Biochemist: The target is a Nif11 domain-containing protein from a Bdellovibrionales bacterium, possibly just one domain of it. Its sequence is: MESQSQEQNLSPSPFAVQDFYSELATRVSGYNAKLILDMALIEVGFDFTEVSAEEKKLNCDEAKNLCLELIKQGGPAFQVGKNLYHQIQ

The binder is a 121-residue nanobody, numbered sequentially along its chain, and it starts as: QVQLQESGGGLVQAGGSLRLSCAASGRTDSIRSMGWFRQAPGKEREFVAAIRWSGDITNYADSVKGRFTISRDNAKNTVYLQMNSLKPEDTAVYYCAALARTSDGDYEPYWGQGTQVTVSS

Predicted structure:
Amino acid sequence: MESQSQEQNLSPSPFAVQDFYSELATRVSGYNAKLILDMALIEVGFDFTEVSAEEKKLNCDEAKNLCLELIKQGGPAFQVGKNLYHQIQ
Amino acid sequence: QVQLQESGGGLVQAGGSLRLSCAASGRTDSIRSMGWFRQAPGKEREFVAAIRWSGDITNYADSVKGRFTISRDNAKNTVYLQMNSLKPEDTAVYYCAALARTSDGDYEPYWGQGTQVTVSS
Repeated sequence: MESQSQEQNLSPSPFAVQDFYSELATRVSGYNAKLILDMALIEVGFDFTEVSAEEKKLNCDEAKNLCLELIKQGGPAFQVGKNLYHQIQ
Repeated sequence: QVQLQESGGGLVQAGGSLRLSCAASGRTDSIRSMGWFRQAPGKEREFVAAIRWSGDITNYADSVKGRFTISRDNAKNTVYLQMNSLKPEDTAVYYCAALARTSDGDYEPYWGQGTQVTVSS
């Protein structure tokens, strides 16, 4: 019942795909953000929809894998992946 | 650096087919993935289809699944978008895009100039 003991065992709030797009779009154009994110989603094996659906929520494993792919890409994607990875806990 | 050149756009009647091509040149061994995006008048550019260079894994927007097929040739420097059962809603400028590694080791996006597809009813 002590909810915070070993808090790594409790998932943080999962991100939506929209949160990744929004963070990328603060650093690059919206078109480049869409390209970067959609290609990263393909690389990690996610099913992709036409709309980066605001409702598509990622579990912690999915969000971590996406962050790690963005870190691997480097450049502006690196900083996004690093920043959001720290928030997943 | 990578250069992308689209071709194959044009005017077609609803229900028809077109095949778009995108030829990549330059440092094509640095390409990780390629895809197609489109932008209709007054709308934002949207994802259509992509192919991962390794393993040839593909993905499609829901609006084109079952109608469009992305593929690449044996040399892997050209991708195609076969568009069947075209609808007026598919009218757009279609852009080829690639994600490729620079000499600094970072991955960067590259865009073609676009090719117009017009589907008349």

What is the site like?

Structural biologist: It is mostly helical. The target's Leu35, Ile36, Met39 and Ile42 form a hydrophobic strip, with Tyr31 and Asn32 at one end and Glu43 at the other. Glu69, Lys72 and Gln73 lie nearby, and loops contribute Phe48, Gly74 and Gly75. All the structures and outcomes here are computed predictions about the interface, not measurements.

Biochemist: Each candidate makes one change to the parent, the best design so far. What does Met34Tyr in CDR1 do?

Structural biologist: It is expected to reduce affinity. The binder's Met34 only grazes the target's Met39, and with tyrosine there is no reliable pose. This position usually points into a nanobody's core, so a bulky ring may disturb the loop's support.

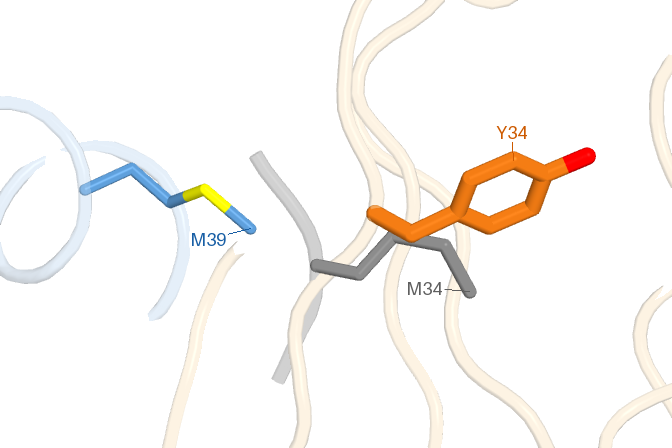
Met34Tyr near the target's Met39, with the old side chain in gray, the new one in orange and target residues in blue. Here and below, any dashes link polar atoms that lie close in one sampled model; only those that persist from model to model count as bonds in the text.

Biochemist: And Tyr110Ile, in CDR3?

Structural biologist: That change is expected to enhance affinity, and the candidate becomes the parent. Tyrosine and isoleucine both make only glancing contact with the target's Leu35, so the contacts don't explain the gain.

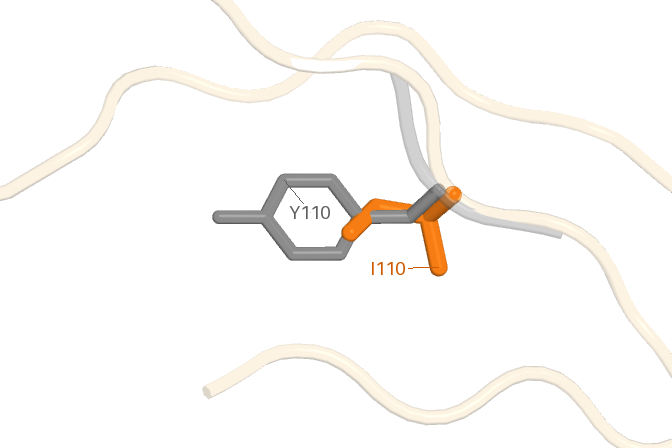
Tyr110Ile, with no target residue close enough to be drawn.

Biochemist: What about its neighbor, with Pro109Val?

Structural biologist: A large drop in affinity is expected. The binder's Pro109 rests against the target's Asn32, Leu35 and Ile36, while the valine candidate cannot be placed with confidence. Valine is similarly small and nonpolar, so what is missing may be proline's restraint on the backbone.

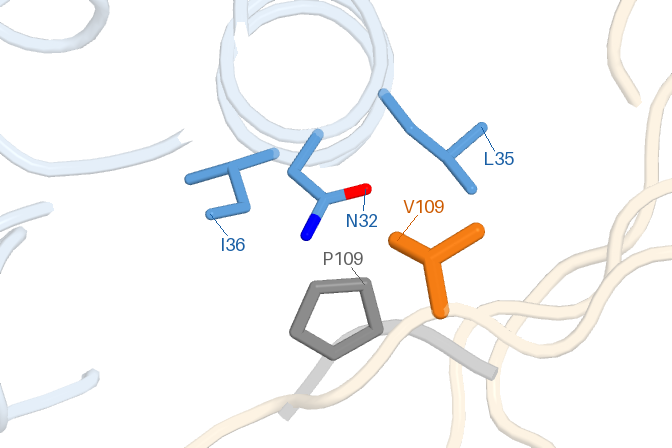
Pro109Val with the target's Asn32, Leu35 and Ile36.

Biochemist: How does Ala98Pro fare, at the start of CDR3?

Structural biologist: It is expected to reduce affinity sharply. The binder's Ala98 just brushes the target's Leu35, and proline leaves the pose uncertain. Proline has no backbone NH and restricts the chain's angles, which could distort the strand leading into the loop.

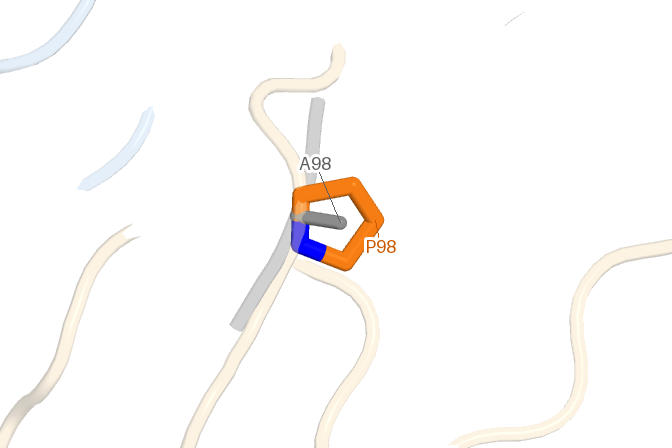
Ala98Pro, laid onto the parent's pose, with no target residue near enough to draw.

Biochemist: What happens with Tyr107Lys, also in CDR3?

Structural biologist: Predicted affinity falls steeply. The binder's Tyr107 lies against the target's Gln73, and their backbones share a hydrogen bond. Lysine could in principle keep that bond, yet it yields no dependable pose. Perhaps the ring holds the backbone in place, or a positive charge sits poorly near the target's Lys72.

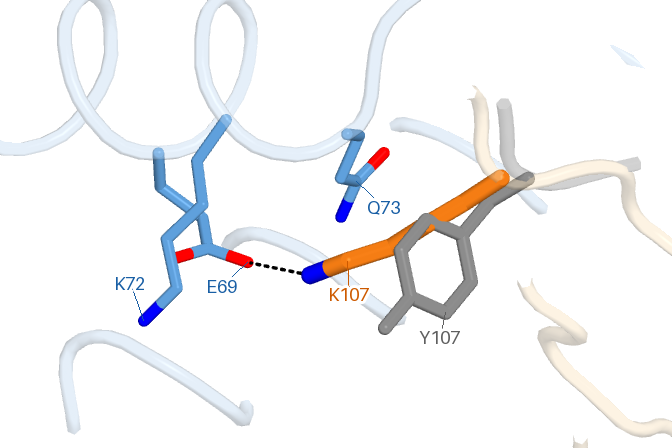
Tyr107Lys with the target's Glu69, Lys72 and Gln73.

Biochemist: And Asp106Gly, one position earlier?

Structural biologist: This is expected to reduce affinity. The binder's Asp106 sits against the target's Gly74, whereas glycine merely skims Gln73. The binder's Pro109 also loses contact with the target's Ile36, suggesting that a more flexible loop shifts beyond the changed position.

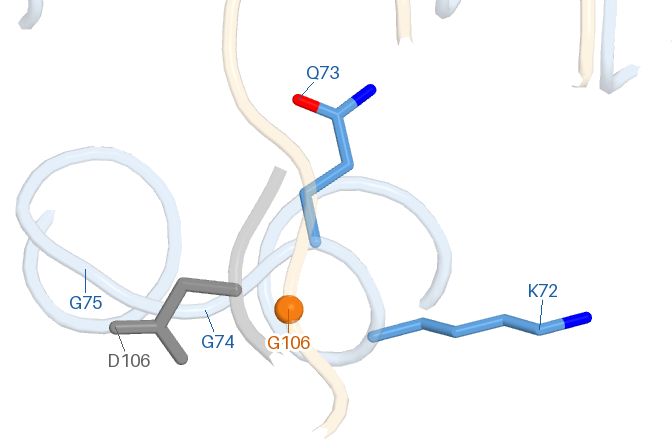
Asp106Gly with the target's Lys72, Gln73, Gly74 and Gly75.

Biochemist: Back in CDR1, what does Ser33Ala give?

Structural biologist: Much lower affinity is expected. The binder's Ser33 packs against the target's Met39, and the alanine candidate has no trustworthy pose. Only a hydroxyl is removed, so that group seems to matter, although it shows no hydrogen bond to the target.

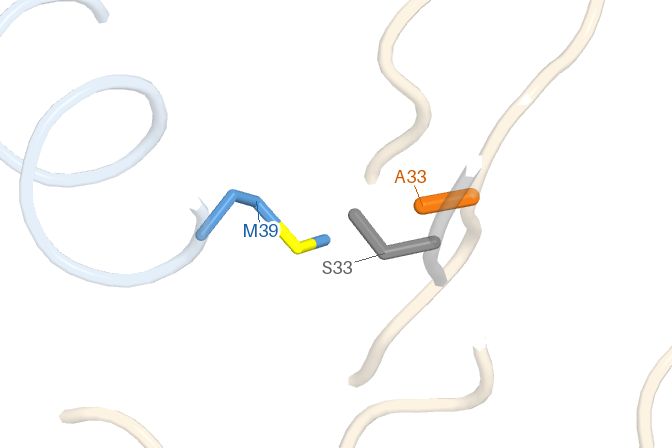
Ser33Ala beside the target's Met39.

Biochemist: What about Pro109Phe?

Structural biologist: It is expected to reduce affinity greatly. Proline's fit against the target's Asn32, Leu35 and Ile36 gives way to an uncertain pose. Since valine and phenylalanine both fare badly, hydrophobicity alone seems insufficient, and the loop probably depends on proline's shape.

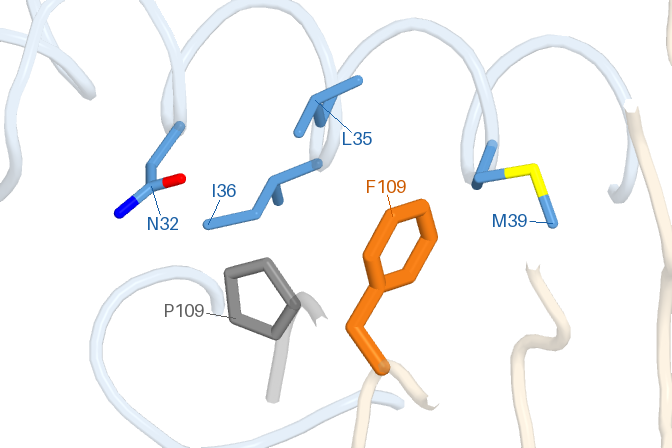
Pro109Phe with the target's Asn32, Leu35, Ile36 and Met39.

Biochemist: How about Gly105Asp in CDR3?

Structural biologist: The expectation is reduced affinity. The binder's Gly105 lightly touches the target's Gln73, and aspartate makes no consistent contact. The turn may need glycine's freedom, or may not tolerate another negative charge between the binder's Asp104 and Asp106. The Tyr110Ile design remains the parent.

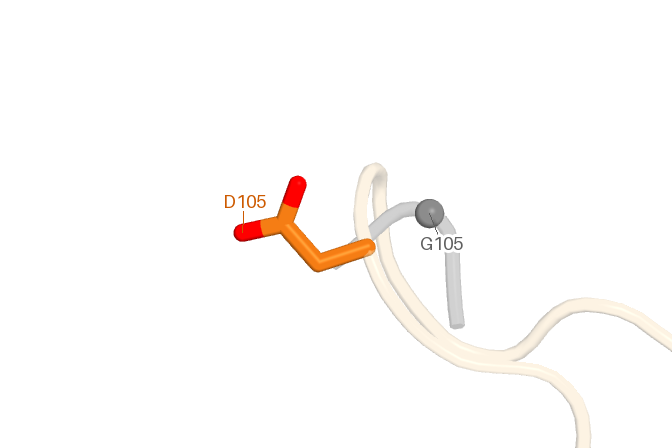
Gly105Asp, with no target residue within drawing range.

Biochemist: What does Gly35Leu do, at the end of CDR1?

Structural biologist: It is expected to enhance affinity greatly, making this the new parent. Glycine hardly reaches the target's Met39, but leucine packs against the target's Leu35, Met39 and Ile42. It probably fills a gap over the hydrophobic strip and shields it from water. The neighbors adjust too: the binder's Leu99 gains contact with the target's Leu35 as Pro109 gives it up, and the binder's Ala50 leaves the target's Met39.

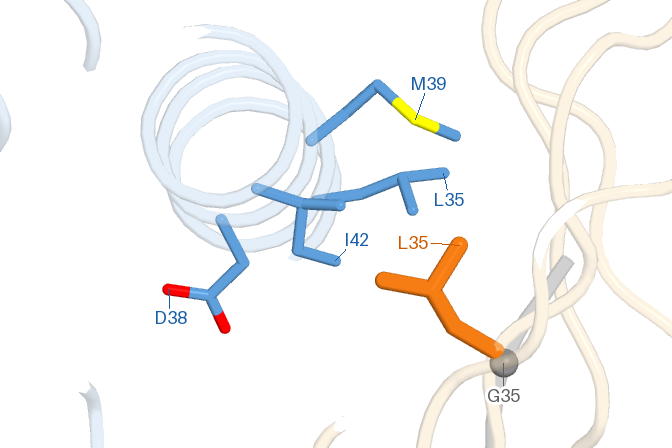
Gly35Leu with the target's Leu35, Asp38, Met39 and Ile42.

Biochemist: On that parent, what about Ser33Trp?

Structural biologist: Here a large loss of affinity is expected. Serine lies against the target's Met39, while tryptophan produces no convincing pose. The indole is probably too big for the space, and, like alanine, it lacks a hydroxyl.

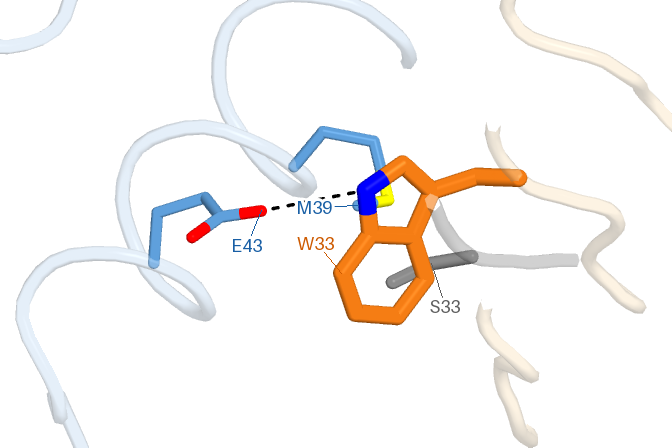
Ser33Trp with the target's Met39 and Glu43.

Biochemist: And Asp106Asn?

Structural biologist: Affinity is expected to stay about the same, so the parent is kept. Asparagine rests on the target's Gly74 just as aspartate does. The two are close in size and both polar, which suggests the negative charge is dispensable.

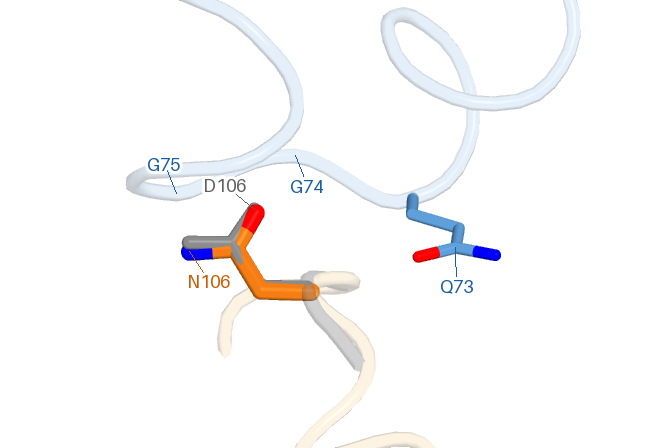
Asp106Asn with the target's Gln73, Gly74 and Gly75.

Biochemist: What comes of Ser33Thr?

Structural biologist: It is expected to leave affinity essentially unchanged, and serine stays. Threonine keeps the contact with the target's Met39 and adds a hydrogen bond to Glu43, but the binder's Arg32 stops packing against that glutamate. The gain and loss may cancel. Alongside alanine and tryptophan, this points to a preference for a small side chain with a hydroxyl.

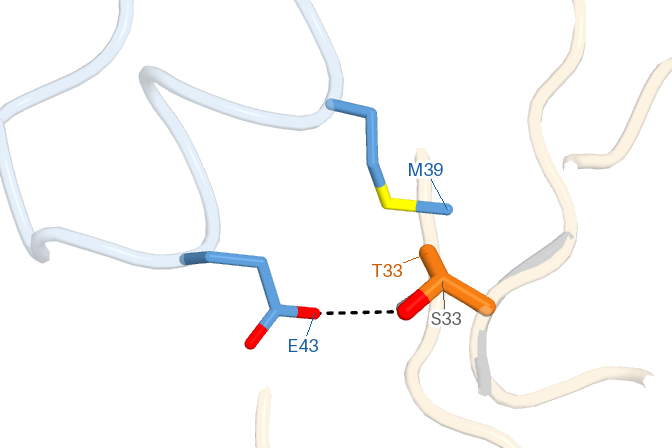
Ser33Thr with the target's Met39 and Glu43.

Biochemist: How does Asp106Leu compare with the parent?

Structural biologist: It is expected to reduce affinity severely. Aspartate's contact with the target's Gly74 is replaced by an unreliable pose. The target's glycines expose polar backbone and offer little for leucine to grip. Taken with glycine and asparagine, the result suggests the binder needs a short, polar side chain here.

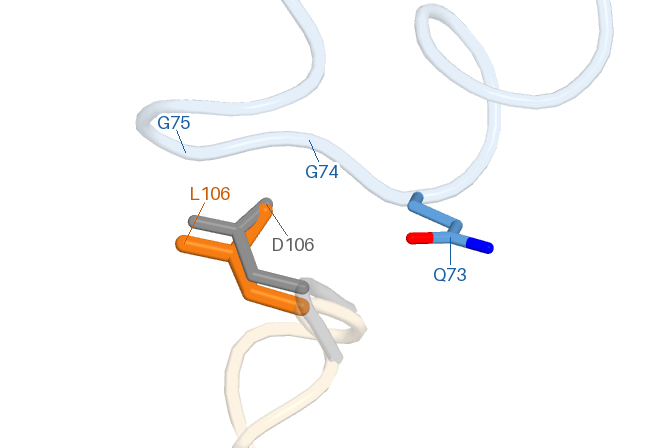
Asp106Leu with the target's Gln73, Gly74 and Gly75.

Biochemist: And Leu35Pro in the binder's CDR1?

Structural biologist: Lower affinity is expected. Leucine spans the target's Leu35, Met39 and Ile42, whereas proline reaches only Met39, and the binder's Ser33 loses its own contact with that methionine. Proline seems too short to cover the strip and may also bend the strand.

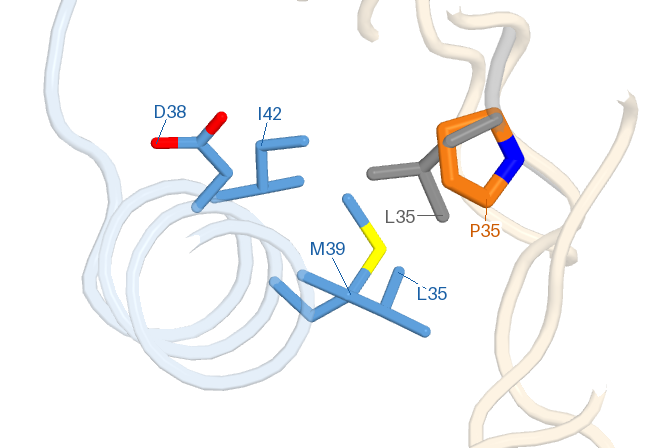
The binder's Leu35Pro with the target's Leu35, Asp38, Met39 and Ile42.

Biochemist: What about Ala98Thr?

Structural biologist: That is expected to enhance affinity, and it is carried forward. Alanine grazes the target's Leu35, and threonine grazes both Leu35 and Met39. Such light contact hardly explains the gain. Threonine suits an extended strand and keeps the backbone NH that proline lacks, so it may steady the base of CDR3.

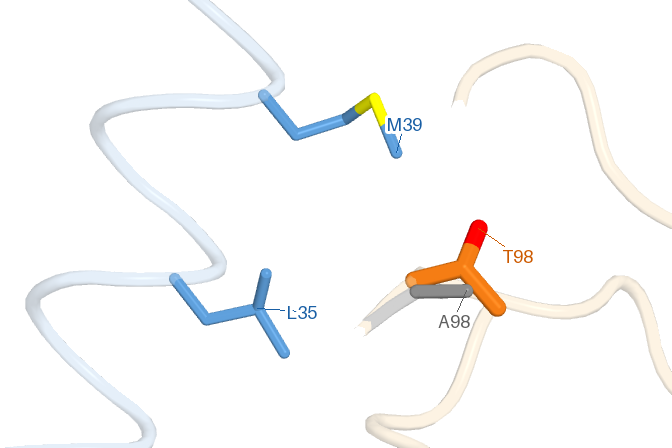
Ala98Thr with the target's Leu35 and Met39.

Biochemist: Which design is best overall?

Structural biologist: The one combining Gly35Leu, Ala98Thr and Tyr110Ile. Its interface is confidently predicted, and its expected affinity is far higher than the starting design's. Its sequence is: QVQLQESGGGLVQAGGSLRLSCAASGRTDSIRSMLWFRQAPGKEREFVAAIRWSGDITNYADSVKGRFTISRDNAKNTVYLQMNSLKPEDTAVYYCATLARTSDGDYEPIWGQGTQVTVSS

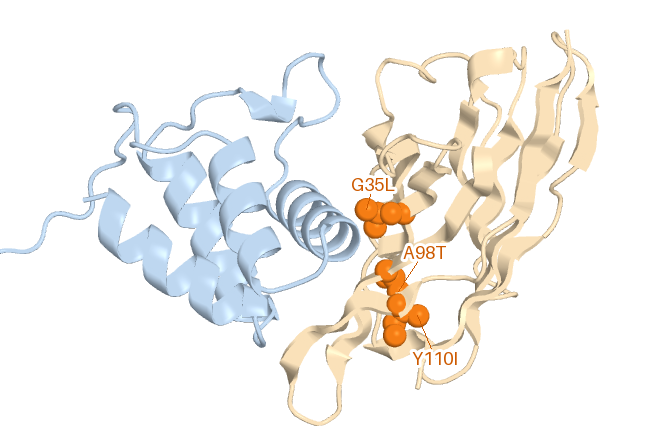
The final complex, with the target in pale blue, the binder in pale orange and side chains that differ from the start as orange spheres.

Biochemist: So what does this target want from a binder?

Structural biologist: The predictions favor nonpolar coverage of its hydrophobic strip. Leucine at binder position 35 gives the largest gain, and the binder's Phe37, Ala50, Ala97 and Leu99 share that surface. Around it, the binder's Arg32 forms salt bridges with the target's Glu43 and Glu69, and Arg52 forms another with Glu43. The binder's Trp111 lies against the target's Tyr31 and Leu35 and hydrogen-bonds to Asn32, while the binder's Phe47 and Asn59 meet the target's Phe48. Those supporting residues are never varied, so their importance is inferred from contacts alone.

Elsewhere on the binder, the predictions favor serine or threonine at 33, aspartate or asparagine at 106, and keeping Met34, Gly105, Tyr107 and Pro109. Threonine at 98 and isoleucine at 110 help despite little direct contact. They argue against large aromatics at 33, 34 or 109, proline at 35 or 98, alanine at 33, valine at 109, aspartate at 105, lysine at 107, and glycine or leucine at 106. Added bulk looks most useful where it fills a gap over the target's hydrophobic strip.